Editing a minibinder against a Nocardioidaceae glycosyltransferase domain

The starting design was an 80-residue helical minibinder set against a largely helical, arginine-rich face of a glycosyltransferase subfamily 4-like N-terminal domain-containing protein from Nocardioidaceae. All structures and binding changes came from a computational model that assessed predicted interfaces, and none was measured.

Target sequence: MRALTVIAEMGSGGAERVVTDLVGHLVATGHEACVASSGGWRADALAVAGVCTLEVPLRESGPGSLARAVARLRRETAARPVDVVHAHNVRATLAAHLATRVGRRTKPPLVTTVHGLADADYPRAARLLAVCDAVVAVSDDVAGRLARGGVDERRLRVVENAVPPPVFRPGGSDQVRDELGLTGPMPVVLCVARLASPKRVDLLLDAWTDVPDVTLLVVGDGPDREALERRAAPSGDRVRFLGERRDVDRLLGAADLLVLPSDREGLPMAVLEAMAAGVPVVASAVGGIPQLGADVVELVAEPRPEAFAAAVRRVLDDQDRYRAMATAGRDLVDQRFSSSRMQSGYALVFEDVQKVRRTS

Starting binder sequence: MTKEELKKLSDKELAKLFMKAHKDQFIDVLEALSSSSSSLEESYEYWATKFIRDAKKAFEEDGDDTEEDFYDWFIDQVFD

The two are predicted to dock like this:
Amino acid sequence: MRALTVIAEMGSGGAERVVTDLVGHLVATGHEACVASSGGWRADALAVAGVCTLEVPLRESGPGSLARAVARLRRETAARPVDVVHAHNVRATLAAHLATRVGRRTKPPLVTTVHGLADADYPRAARLLAVCDAVVAVSDDVAGRLARGGVDERRLRVVENAVPPPVFRPGGSDQVRDELGLTGPMPVVLCVARLASPKRVDLLLDAWTDVPDVTLLVVGDGPDREALERRAAPSGDRVRFLGERRDVDRLLGAADLLVLPSDREGLPMAVLEAMAAGVPVVASAVGGIPQLGADVVELVAEPRPEAFAAAVRRVLDDQDRYRAMATAGRDLVDQRFSSSRMQSGYALVFEDVQKVRRTS
Amino acid sequence: MTKEELKKLSDKELAKLFMKAHKDQFIDVLEALSSSSSSLEESYEYWATKFIRDAKKAFEEDGDDTEEDFYDWFIDQVFD
């Protein structure tokens, strides 16, 4: 099989991790794959690994960049025919559709994956996604929203995002802690988020006045960074901003807890990564997070600093609960969020859309 | 229609054919092409015409036989 993946960019986001995992698996199992995007460090890594990459201008909006993306995708698919096109999110789907449309059908089959949208966008997205042979939702919550928005349930699939098992050993955390200057006995709490309003890192910074003797590491960047750094100043060295990192799995090896105070989420990769690493999670009860279960995640229903501070202390101060959450998290990842389950889920989708086309 | 007949049409006329062929997704395709309100039908015609003009330029930049490649693509959008 030859597959073409179309995505806006190949940076640090959750969709880009899914593409990297799935495309890597396709190549490793003897299939051909190519990734079309506006580039990014994950595209560079795939190219170094010998995976086909194609630059198309999908990060920018407007008809000009769409037209250039369509022309480049058209040329690639005409020169090297593909068996399946797999697009991620709405704009990449439109570009793929316009590039490969023949009459009323897209040739080859078009699969899209929806990673989450603003609530108001689901009805409009659902109408446009009607052009797809299959629509993959990354969670039951996203699937429910797509169905309510009008996606034909016969074409709707759920394939949950995966995280690879962590590759680290006991004692490896000492090296990471040394690199960060965190060699004392203080617990280390990690927050991995874009530094922008929906992520609400400000709540954690306010909470940290009530969480003494615990270090907070803030991983990520964004427009709010300077304001958040100023807000953290009263906590001194107990709050550290690390910027954007490519080694979150290593940082989780040194962390005692992950905290995510977001107002909105799909199913965030950082939560799944913490669970895979045996790191308990405290998170807002939003999006797909409550579906993981209260025995896996310490859920905060009211987004207040006091509630987060109390939740952090409940988990860190109760060793029996801590160990139970760590075990439940690893077990759930192995059961539902393994790379092999995600890869098998997409294999079935790709087989189904190709089979329907042959019998039409 | 033949390629020769299509080559005689203006960008606006080509845009009308394009939007008619996408009639089941007409508004949604236009909104994906623009960042503006859907309250003006003339705005949709403007954005579709701009997309067609930009597509002609894009195929010129990327193709070996640039005019034929655009019309081959356009026929696939509108006919069959």

Binder helix 4 lay along target residues P63 to R75, and helix 5 met target V70, R74, L98 and the loop from R101 to G103. Helix 2 reached target L98 and R101, while helix 3 touched target R124, R127 and L128.

Round 1 made the edit Q25Y at a binder loop residue that only grazed target R127 and V131. Predicted affinity fell sharply. The model could not place the variant reliably, so no contacts explained the loss, and the starting design remained the running best.

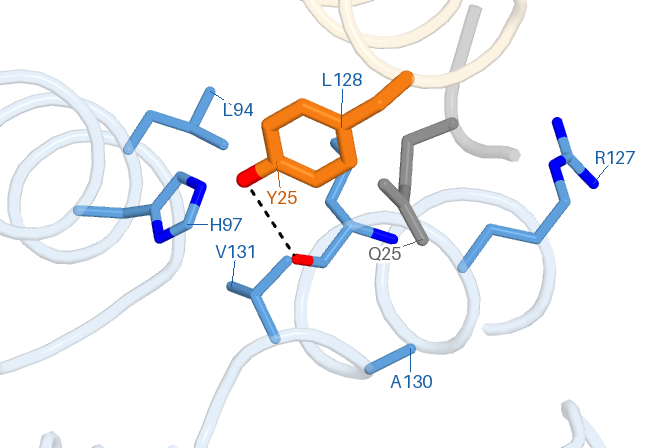
Q25Y near target H97, R127, L128 and V131, with the old side chain gray, the new one orange and target residues blue. Throughout, dashed lines are the polar contacts of just the one model drawn; the text counts only contacts that most of the models share.

Round 2 tested H22K/A32F. Binder H22 had rested against target R101 and hydrogen-bonded to it, while A32 in helix 3 had no stable contact. The pair gave a large predicted loss and no dependable pose. Lysine may have been repelled by the arginine, or phenylalanine may have been too bulky.

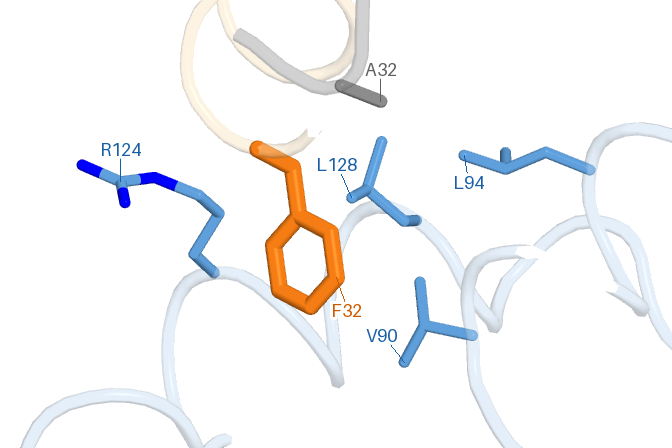
A32F with target V90, L94, R124 and L128.

Round 3 combined F59H/D76E. Binder F59 had packed against target A71 and R74, and D76 had formed a salt bridge with R74 while contacting V102 and G103. This variant was predicted to bind far worse, and its placement was uncertain. Histidine offers a less hydrophobic surface and glutamate carries its charge farther out, so either could have disturbed the fit around target R74.

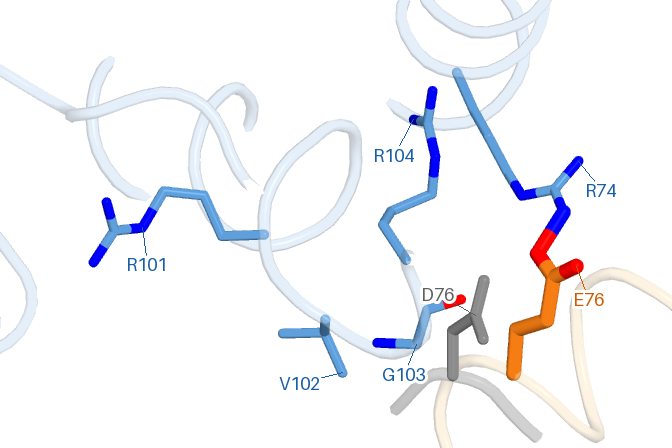
D76E with target R74, V102 and G103.

Round 4 applied Q25Y/A32I, enlarging the binder glutamine that skimmed target R127 and V131 and the alanine that had no steady partner. Predicted affinity rose, and this became the running best. Y25 lay against target L94, H97, R127 and L128 and hydrogen-bonded to H97, while I32 packed against target V90, D121, R124 and A125. Binder D24 gained a backbone hydrogen bond to target R127, although binder D62 lost its salt bridge to target R72. Since Q25Y alone had fared poorly, A32I made the difference in this background, probably by filling a gap with a branched hydrophobic side chain. Isoleucine was never tested without the tyrosine.

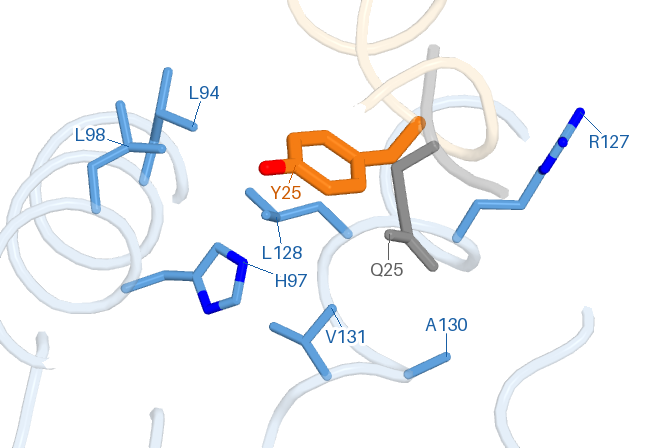
Q25Y with target L94, H97, R127 and L128.

Round 5 tried I32F, replacing the binder isoleucine seated among target V90, D121, R124 and A125. The edit was expected to hurt badly. The ring kept target V90 and R124 but traded D121 and A125 for R91, L94 and L128, and the hydrogen bonds from binder D24 and Y25 to target R127 and H97 disappeared. Phenylalanine was probably too large to sit there without shifting its neighbors.

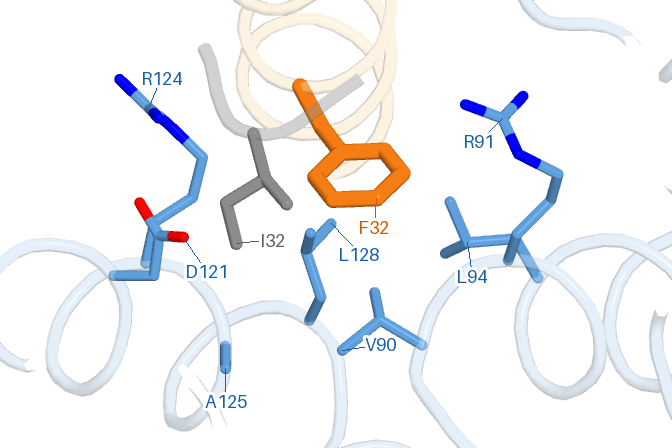
I32F with target V90, R91, L94, R124 and L128.

Round 6 introduced F26I in binder helix 3, where the phenylalanine had no persistent target contact. The result was a predicted gain, and the edit joined Q25Y/A32I in the running best. I26 only brushed target L94, too little to explain the change. Elsewhere, binder H22 and D76 regained hydrogen bonds to target R101 and G103, and binder D80 met target R104. The smaller side chain may have helped the binder settle against that loop.

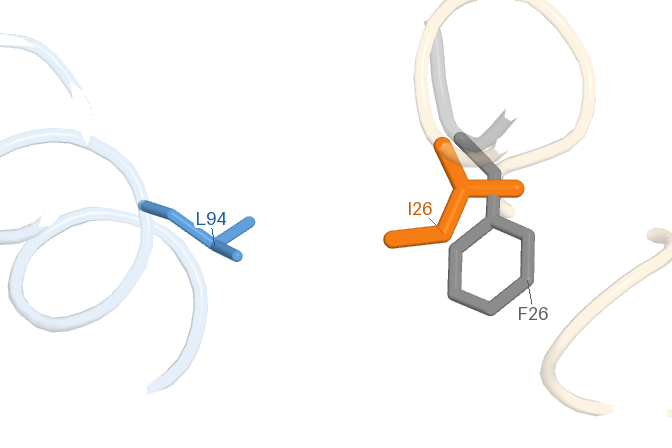
F26I beside target L94.

Round 7 tested H22Y/F59Y. Binder H22 had hydrogen-bonded to target R101, and F59 had covered target A71 and R74, with a backbone hydrogen bond to R75. Predicted affinity dropped steeply, and no credible pose emerged. Tyrosine may have been too long to reproduce the histidine's bond, or its hydroxyl may have crowded position 59.

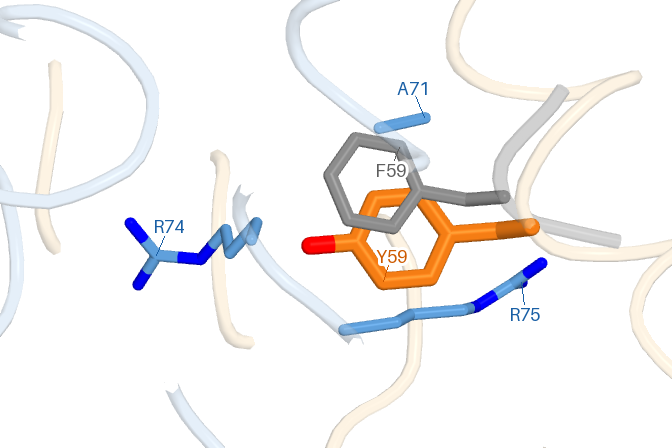
F59Y with target A71, R74 and R75.

Round 8 made W47L/D54K in binder helix 4, where W47 had touched target P63 and L66, and D54 had touched G64. The variant was predicted to bind much worse. K54 still met target G64, but L47 reached only P63, and binder H22 and I32 lost target R101 and V90, respectively. Reduced hydrophobic coverage or added positive charge near an arginine-rich surface could have been responsible.

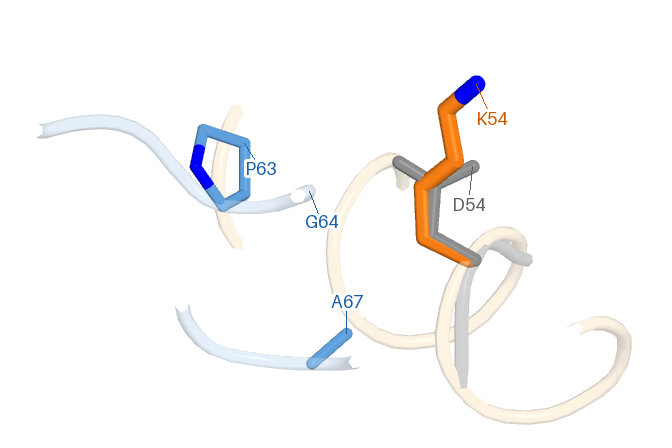
D54K with target P63, G64 and A67.

Round 9 made the single edit F51M, at the binder ring lying over target P63, L66 and A67. A large predicted loss followed, with no reliable placement. A flexible methionine probably could not replace the broad, rigid surface of the ring on this nonpolar patch.

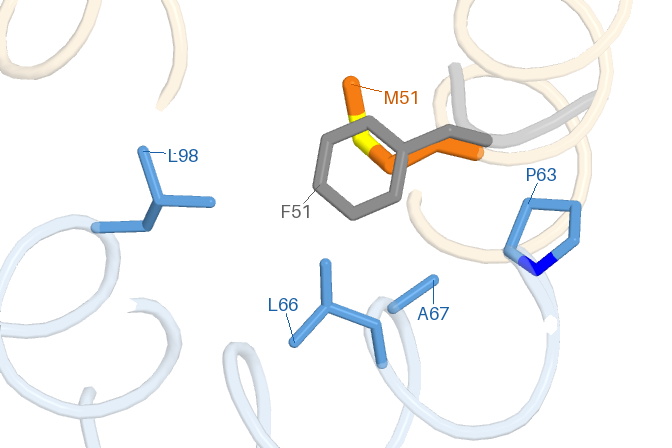
F51M, overlaid on the earlier design's pose, with target P63, L66, A67 and L98.

Round 10 paired F51L/D76E, altering that same binder ring and the aspartate that bridged to target R74 and contacted V102 and G103. The combination was expected to hurt severely, and the pose was unresolved. This was consistent with a need for the ring at 51, but D76E, never tested alone, may also have contributed.

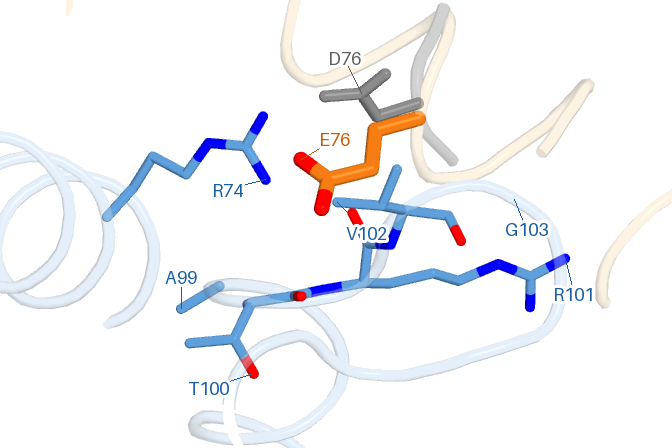
D76E, overlaid on the earlier design's pose, with target R74, R101, V102 and G103.

Round 11 tried Q77L in binder helix 5. The glutamine had packed against target L98 and R101, hydrogen-bonding to the L98 backbone and, through its own backbone, to R101. Predicted affinity fell. L77 made only glancing contact with target L98 and V102, and binder F18 and H22 lost target L98 and R101, respectively. The glutamine's amide probably anchored this region in a way leucine could not.

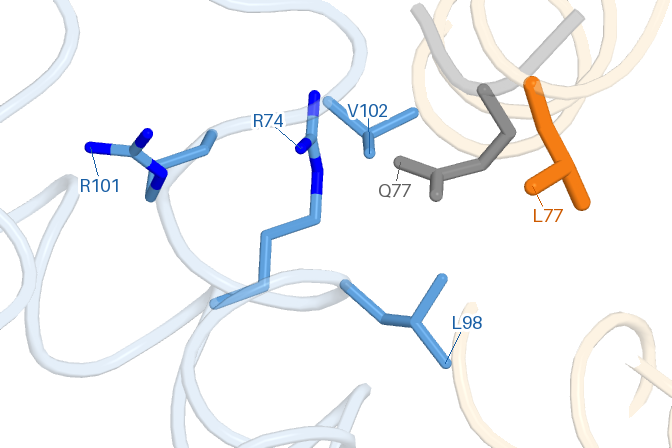
Q77L with target L98, R101 and V102.

Round 12 combined I32F/K50E. Binder I32 had contacted target V90, D121, R124 and A125, and K50 had rested on P63. The predicted loss was large. E50 kept target P63, while F32 exchanged V90 for L128, and binder F18 and H22 came away from target L98 and R101. I32F had already been costly alone, so the effect of the charge reversal remained unclear.

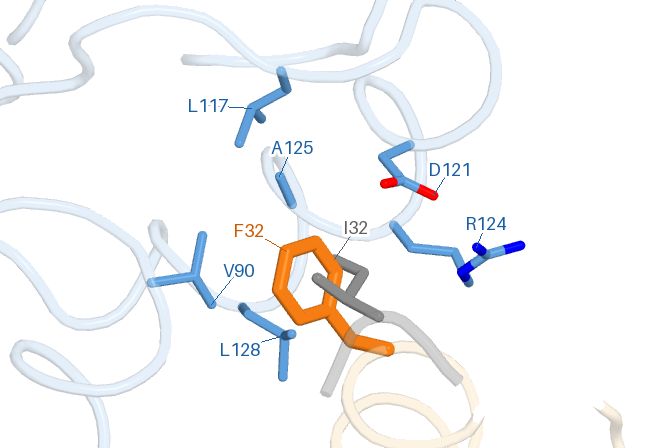
I32F with target V90, D121, R124, A125 and L128.

Round 13 changed two binder loop residues with E68L/F79L. E68 had formed a salt bridge with target R74, and F79 had lightly touched G103. Predicted affinity declined markedly. L68 barely reached target R74, L79 had no stable contact, and the hydrogen bonds from binder H22 and D76 to target R101 and G103 vanished. Losing the salt bridge was a plausible cause, though the ring at 79 may have supported the binder's own fold.

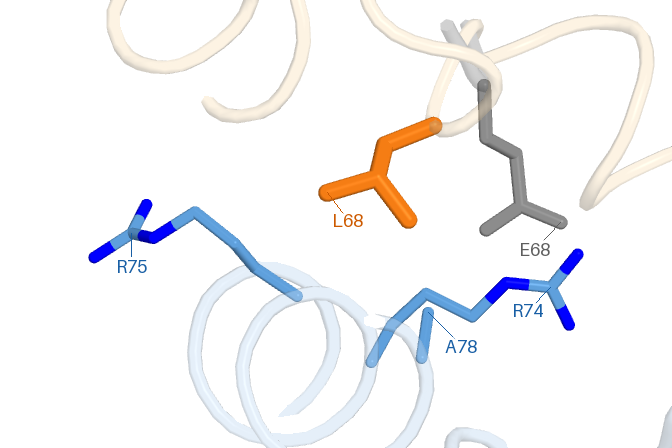
E68L with target R74 and R75.

Round 14 tested Q77Y, replacing the binder glutamine that hydrogen-bonded to target L98 and R101. The variant was predicted to bind far worse. Y77 packed against target L98 and V102 but made neither hydrogen bond, and binder F18 and H22 again lost their partners. As with leucine, nonpolar contact apparently could not substitute for the amide, and the extra bulk may have deepened the loss.

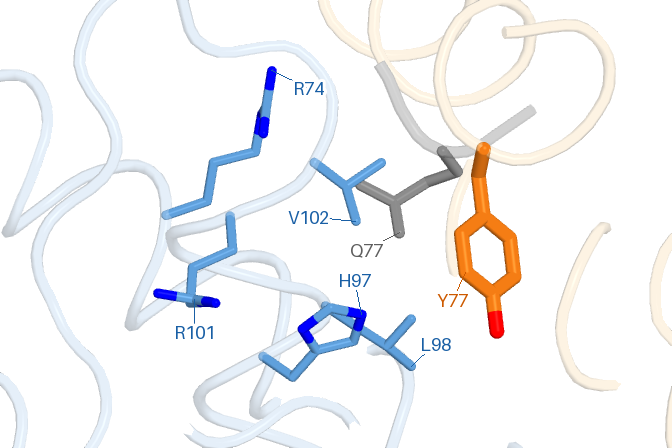
Q77Y with target L98, R101 and V102.

The best design overall was that of round 6, carrying Q25Y/F26I/A32I. It was predicted to bind far better than the starting design, with a confidently modelled interface.

Final binder sequence: MTKEELKKLSDKELAKLFMKAHKDYIIDVLEILSSSSSSLEESYEYWATKFIRDAKKAFEEDGDDTEEDFYDWFIDQVFD

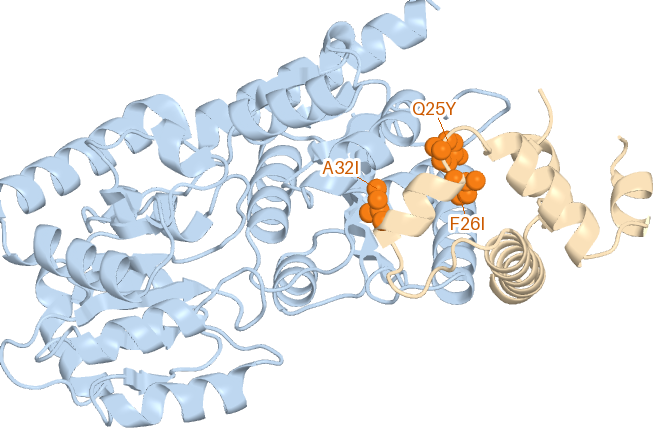
The final complex, with the target pale blue, the binder pale orange and the side chains that differ from the start as orange spheres.

Against this target, the predictions favor a branched hydrophobic residue at binder position 32, packing on target V90 and A125, together with tyrosine at 25 reaching target H97. They prefer isoleucine to phenylalanine at binder position 26, phenylalanine at 51 over target P63, L66 and A67, and glutamine at 77 for the target L98 backbone. With less certainty, because these positions changed only in pairs, they favor keeping binder W47 and F59 along the target helix, H22 beside target R101, and the acidic E68 and D76 around target R74. They disfavor phenylalanine at binder position 32, tyrosine at 25 while 32 remains alanine, loss of the ring at 51, and leucine or tyrosine at 77.